User: The target is an HTH cro/C1-type domain-containing protein from Acetobacter.

Target sequence: MTPDDIKTARQKAGLTQQESADMMRVHLRTWQKWEYGKREMSLGLLEMFLILSREPNVSNDHAADLERETE

Starting antibody Fv, with heavy (HC) and light (LC) chains each numbered sequentially: VH: QVQLVQSGAEVKKPGASVKVSCKASGYNVTLYATHWVRQAPGQGLEWIGKIFEKYNIIHFNQKFEDRATLTVDRSTSTVYMELSSLRSEDTAVYYCAKAQYGYMAYWGQGTTVTVSS VL: DIQMTQSPSSLSASVGDRVTITCRTSGNVNNELAWYQQKPGKAPKLLIYNANKLQDAVPSRFSGSGSGTDYTLTISSLQPEDFATYYCQHYNLNPLTFGGGTKVEIK

Structure prediction before any mutation:
Amino acid sequence: MTPDDIKTARQKAGLTQQESADMMRVHLRTWQKWEYGKREMSLGLLEMFLILSREPNVSNDHAADLERETE
Amino acid sequence: QVQLVQSGAEVKKPGASVKVSCKASGYNVTLYATHWVRQAPGQGLEWIGKIFEKYNIIHFNQKFEDRATLTVDRSTSTVYMELSSLRSEDTAVYYCAKAQYGYMAYWGQGTTVTVSS
Amino acid sequence: DIQMTQSPSSLSASVGDRVTITCRTSGNVNNELAWYQQKPGKAPKLLIYNANKLQDAVPSRFSGSGSGTDYTLTISSLQPEDFATYYCQHYNLNPLTFGGGTKVEIK
Repeated sequence: MTPDDIKTARQKAGLTQQESADMMRVHLRTWQKWEYGKREMSLGLLEMFLILSREPNVSNDHAADLERETE
Repeated sequence: QVQLVQSGAEVKKPGASVKVSCKASGYNVTLYATHWVRQAPGQGLEWIGKIFEKYNIIHFNQKFEDRATLTVDRSTSTVYMELSSLRSEDTAVYYCAKAQYGYMAYWGQGTTVTVSS
Repeated sequence: DIQMTQSPSSLSASVGDRVTITCRTSGNVNNELAWYQQKPGKAPKLLIYNANKLQDAVPSRFSGSGSGTDYTLTISSLQPEDFATYYCQHYNLNPLTFGGGTKVEIK
């Protein structure tokens, strides 16, 4: 996914970079690397973000999520 | 037709609390962040914090974290900001604003809070 | 926290002038920068978002530019209704912070 796709998804959710990182249970630096093009964000991770941004009360426990993508 | 209407002016003594209301119409107040910003006389704009019920987010500027409280009454579409332990430096106009994609697109008319002995 | 430095703090200009206001940030805000206009006794009004996007119903004489840590608001031909104070503000990270403002006065 492009850095612009990631930024657009976050902005449409109305979240800061820190808040998006918290929702995905990653460090701020990891989110920033995705958004700045320093690390590739997989389609599966972006789709998880989009799901959580529509239904934010759903658990996002990465260790328990059997559909969590490894890339 | 987005509109934010704030409660009227308040005069308080040091040490008291103030609770400012912000009634939202034209949108679902839980689906967008509501920001609070203040402006002391002759001064610039200062971000206090935000409430975003969709994500269970309440965040503050650290300066206010110990004294400020944000709540939403969904049944009346009203956001409240309460500031406790008031000091004369808290004399300001307090604004609420609706976020659009993270920036403050729509603003209330402001509520003047005067803290004097 | 990201510090926002506006310059100038005030300026005097005539109707028809081109006015340029700058906003320098202490860290990269990745174009998540807004510009607001405020007239005395009134709430701020959004002019520009995402550094260079014009808010609906805002006149096209207003434009924004810049990237990274350096941003500019330009009024191409100043009108009588443009005499106001202008603020930049970032929304990249918490806390959100505002510039100190630029007061634009009639000469």

Advisor: All structures and changes in binding discussed here come from prediction, not measurement.

User: Would you expect HC F52N to help this binder engage the target?

Advisor: No, it should hinder engagement. In CDR-H2, F52 rests against target loop residue G14, which asparagine only grazes. Glycine leaves the backbone exposed, and a broad ring probably covers it better than a small amide.

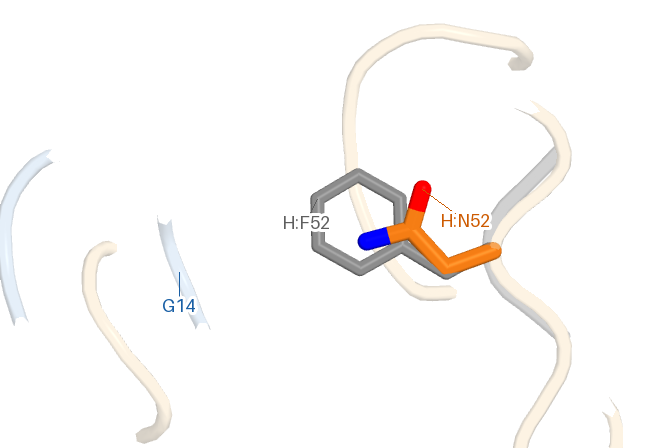
HC F52N near target G14, with the old side chain gray, the new one orange and target residues blue. The close-ups each come from a single predicted structure, whose polar contacts are dashed; some don't hold up in repeat predictions, and the text doesn't count them.

User: True or false: compared with the incumbent, HC F52R changes binding very little.

Advisor: False; predicted binding deteriorates sharply. The variant cannot be placed confidently on the target, so its contacts are unknown. A flexible, charged chain may be a poor substitute for the ring against target G14.

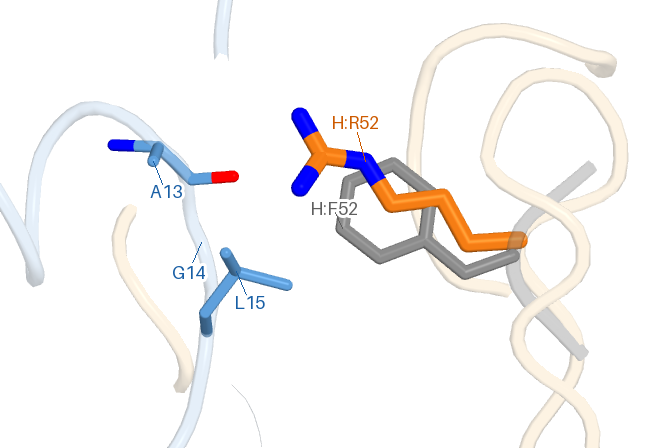
HC F52R laid onto the earlier pose, near target A13, G14 and L15.

User: If we make HC F52D, do we lose affinity?

Advisor: Yes, predicted affinity falls. Aspartate gives up the packing on target G14 and finds no stable contact. Neutral, positive and negative polar replacements all do worse, suggesting a need for nonpolar bulk. F52 stays.

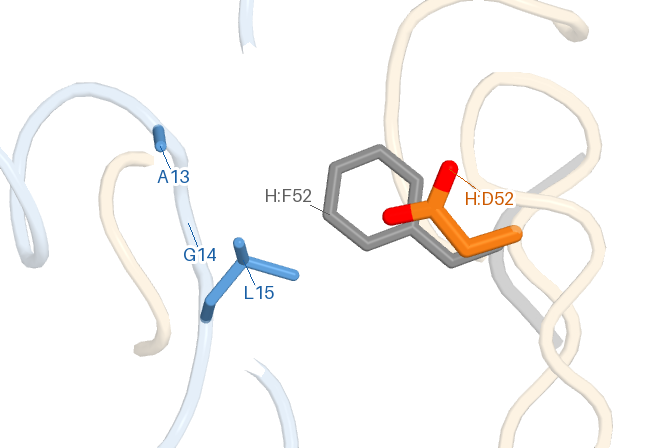
HC F52D near target A13, G14 and L15.

User: Should LC N94G help engagement?

Advisor: No, modelled engagement seems unaffected. N94, in CDR-L3, lies against target T16 and hydrogen-bonds to target E19. Glycine loses the bond and only brushes T16, so those contacts appear dispensable here. The incumbent is unchanged.

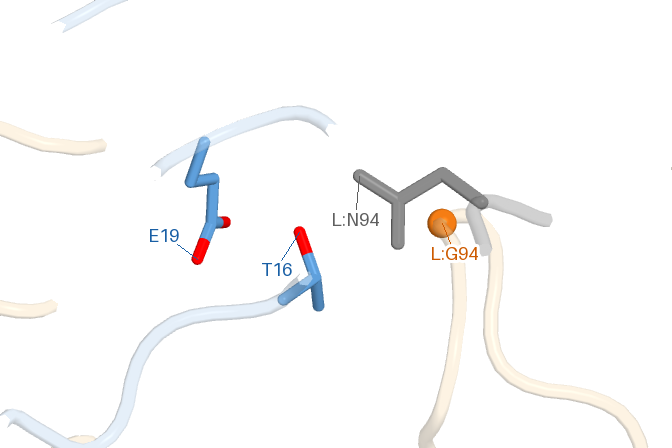
LC N94G near target T16 and E19.

User: True or false: LC L93V makes little difference to binding.

Advisor: False; predicted binding improves, and this becomes the incumbent. In CDR-L3, leucine touches target Q17 and L28, while valine keeps only Q17. Next door, LC N94 moves its hydrogen bond from target E19 to T16. The shorter, branched side chain may let the loop settle better, though the contacts do not establish that.

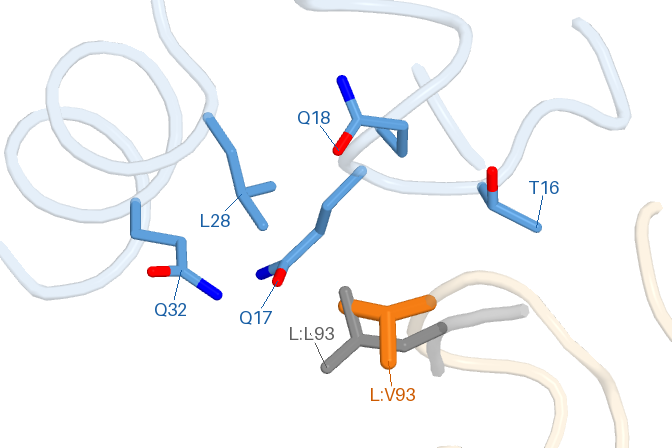
LC L93V near target T16, Q17 and L28.

User: Does HC Y101E cost us affinity?

Advisor: No, we are predicted to gain it, so E101 is carried forward with LC V93. This CDR-H3 position packs against target Q11 and K12 with either side chain, and LC N30 adds packing on target K7. A negative charge plausibly suits the nearby K12, although no salt bridge appears in this model.

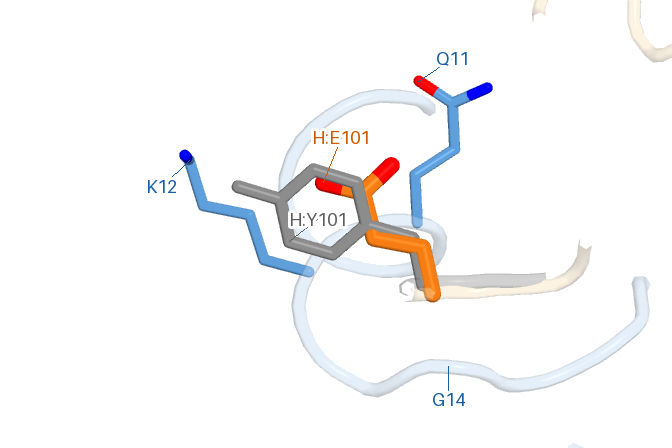
HC Y101E near target Q11 and K12.

User: Would you expect HC K54E to help?

Advisor: No, it should weaken engagement. K54, in CDR-H2, hydrogen-bonds to the backbone of target S53 and lies against target P56. Glutamate keeps the P56 contact but cannot donate a hydrogen bond to a backbone carbonyl, which probably explains the setback. LC N94 also stops packing on target T16. K54 stays.

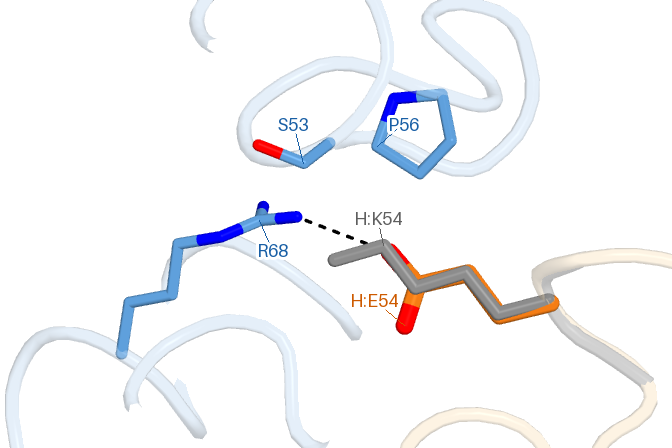
HC K54E near target S53, P56 and R68.

User: True or false: LC N94D leaves binding much as it is.

Advisor: False; computed binding worsens. Aspartate still touches target T16, but loses the hydrogen bond to it and brings a negative charge close to target E19. Since glycine was tolerated earlier, repulsion is a likelier cause than the missing bond. N94 stays.

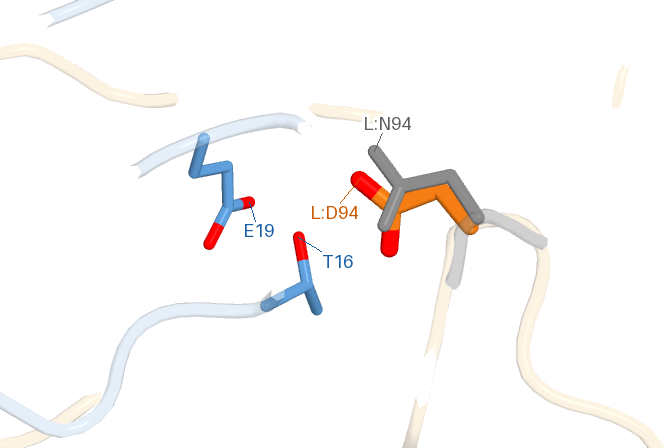
LC N94D near target T16 and E19.

User: If we make LC Y91R, do we lose affinity?

Advisor: Yes, predicted affinity falls steeply. Y91, in CDR-L3, only skims target T16. Arginine hydrogen-bonds to the backbone of target L15, but puts positive charge near target R10. Packing is also lost between HC Y55 and target P56, HC E101 and target Q11, and LC N30 and target K7. Repulsion may be unsettling the wider interface, and the mutation is dropped.

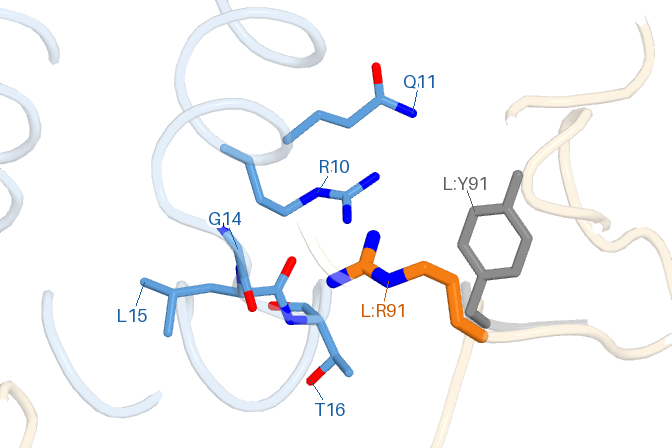
LC Y91R near target R10, L15 and T16.

User: Should LC N30L help the binder engage?

Advisor: No, predicted engagement is about the same, so N30 stays. This CDR-L1 residue hydrogen-bonds to target K7 through its own backbone, which leucine can do too. Packing on target Y36 survives, while packing on K7 goes. Elsewhere, LC N50 loses its hydrogen bond to target Q11, and LC E32 no longer sits near the like charge of target E35, changes that may offset each other.

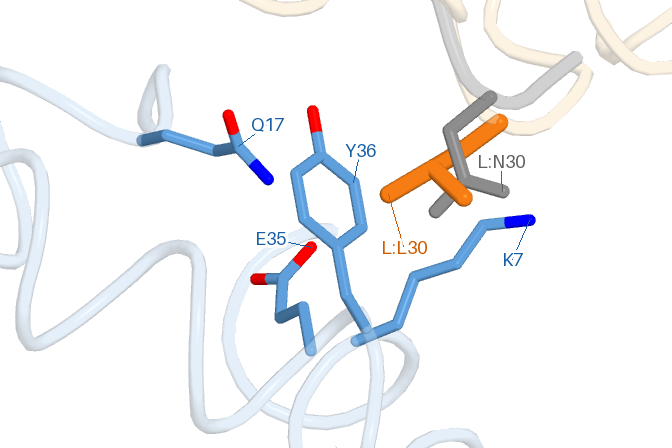
LC N30L near target K7, E35 and Y36.

User: True or false: LC N92T changes binding very little.

Advisor: True, according to the prediction. In CDR-L3, both residues pack on target Q17 and form a backbone-to-backbone hydrogen bond with it, which probably explains the tolerance. The bond from LC N50 to target Q11 disappears without evident cost. The incumbent stands.

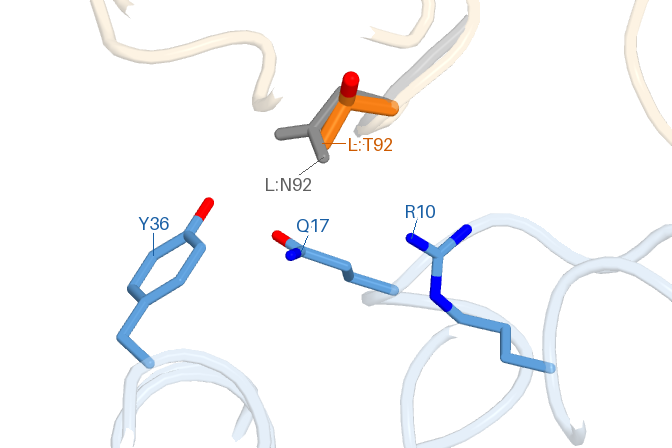
LC N92T near target R10, Q17 and Y36.

User: Do we lose affinity with LC E32D?

Advisor: No, computed affinity rises, and D32 joins the incumbent. In CDR-L1, glutamate forms a salt bridge with target R10, packs on target K7 and Q11, and hydrogen-bonds to Q11. Aspartate trades the packing and hydrogen bond for salt bridges with both K7 and R10, though it remains near target E35. Its shorter reach seems to place the charge better along this helix. Meanwhile, LC N28 gains contact with target Y36, HC F52 loses its packing on target G14, and LC N30 loses its packing on K7.

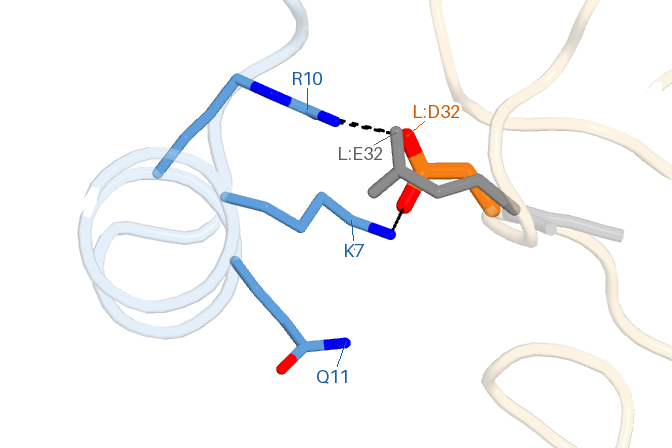
LC E32D near target K7, R10 and Q11.

User: Would you expect restoring tyrosine with HC E101Y to help?

Advisor: No, it should hinder engagement. In the incumbent, E101 now forms a salt bridge with target K12. Tyrosine keeps the packing on target Q11 and K12 but loses that bridge. New contacts from LC N30 to target K7 and LC D32 to Q11 do not compensate. Both directions of the swap point to the value of the charge, and E101 stays.

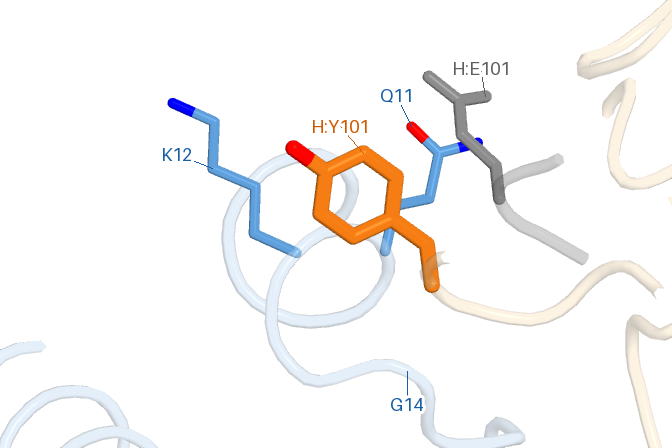
HC E101Y near target Q11 and K12.

User: True or false: LC Y91L has little effect on binding.

Advisor: False; modelled binding deteriorates, so Y91 stays. Both side chains make only glancing contact with target R10 and T16. LC N94 loses its hydrogen bond to T16, while new ones join HC E101 to target Q11 and LC N50 to target K7. These contacts do not clearly explain the decline; tyrosine may help shape the binder's own loops.

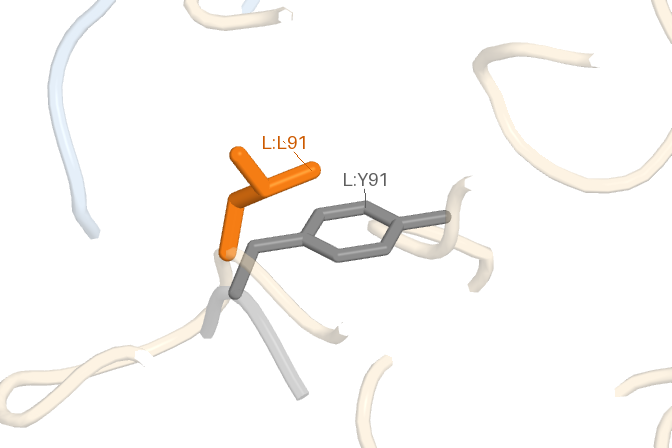
LC Y91L, with no target residue close enough to be drawn.

User: If we make LC Y91W, does affinity drop?

Advisor: Yes, it is predicted to drop. Where tyrosine just grazes target R10 and T16, tryptophan packs against target Q11, G14 and L15, yet the extra contact does not pay. With arginine and leucine also worse, tyrosine's particular size and shape may fit best here, and it is kept.

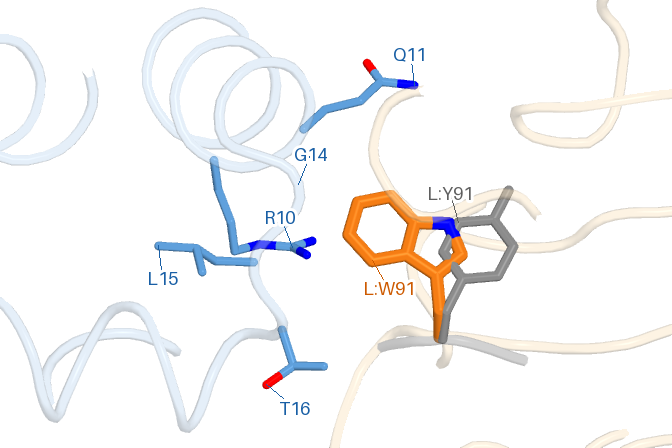
LC Y91W near target Q11, G14 and L15.

User: Should HC I57F help engagement?

Advisor: No, modelled engagement hardly changes. I57, in CDR-H2, lies against target E19. Phenylalanine keeps that contact and also reaches target L15, so there seems to be room for a ring but no clear reward. I57 stays.

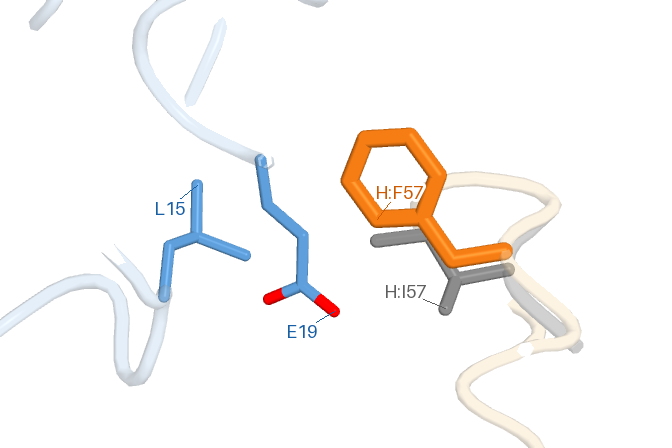
HC I57F near target L15 and E19.

User: Which design comes out best overall?

Advisor: The one carrying LC L93V, HC Y101E and LC E32D. It is predicted to bind far better than the start, with a confidently modelled interface.

Its sequence: VH: QVQLVQSGAEVKKPGASVKVSCKASGYNVTLYATHWVRQAPGQGLEWIGKIFEKYNIIHFNQKFEDRATLTVDRSTSTVYMELSSLRSEDTAVYYCAKAQEGYMAYWGQGTTVTVSS VL: DIQMTQSPSSLSASVGDRVTITCRTSGNVNNDLAWYQQKPGKAPKLLIYNANKLQDAVPSRFSGSGSGTDYTLTISSLQPEDFATYYCQHYNVNPLTFGGGTKVEIK

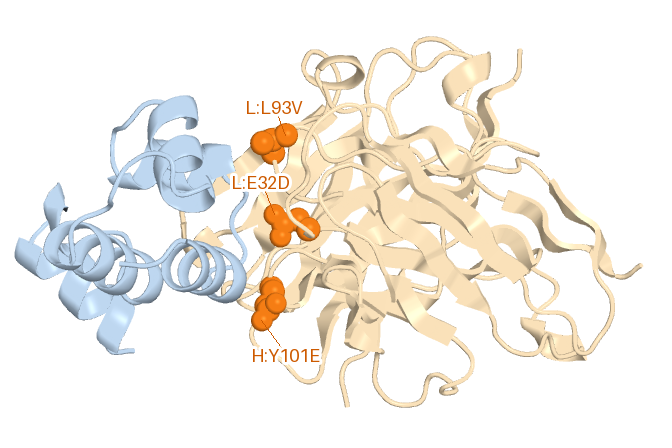
The final complex, with the target pale blue, the binder pale orange and the mutated side chains as orange spheres.

User: What does this target want from a binder?

Advisor: The predictions favor well-placed acidic side chains against its first helix: aspartate at LC 32 for target K7 and R10, and glutamate at HC 101 for target K12. They also favor valine over leucine at LC 93, beside target Q17, and keeping phenylalanine at HC 52 by the target's G14–L15 loop, lysine at HC 54 for the target S53 backbone, and tyrosine at LC 91.

In the final model, HC K50 and H59 pair with target E19, while HC Y55 hydrogen-bonds to the target backbone at A13 and S53 and packs on target L15, M23 and P56. These three binder positions are not varied, so their importance is inferred from contacts alone. LC 30 and LC 92, which bond through their backbones, tolerate the substitutions tried, as does HC 57, and LC 94 accepts glycine.

The predictions argue against polar replacements at HC 52, glutamate at HC 54, positive charge at LC 91 near target R10, and negative charge at LC 94 near target E19. Extra bulk and extra contact alone bring no predicted gain.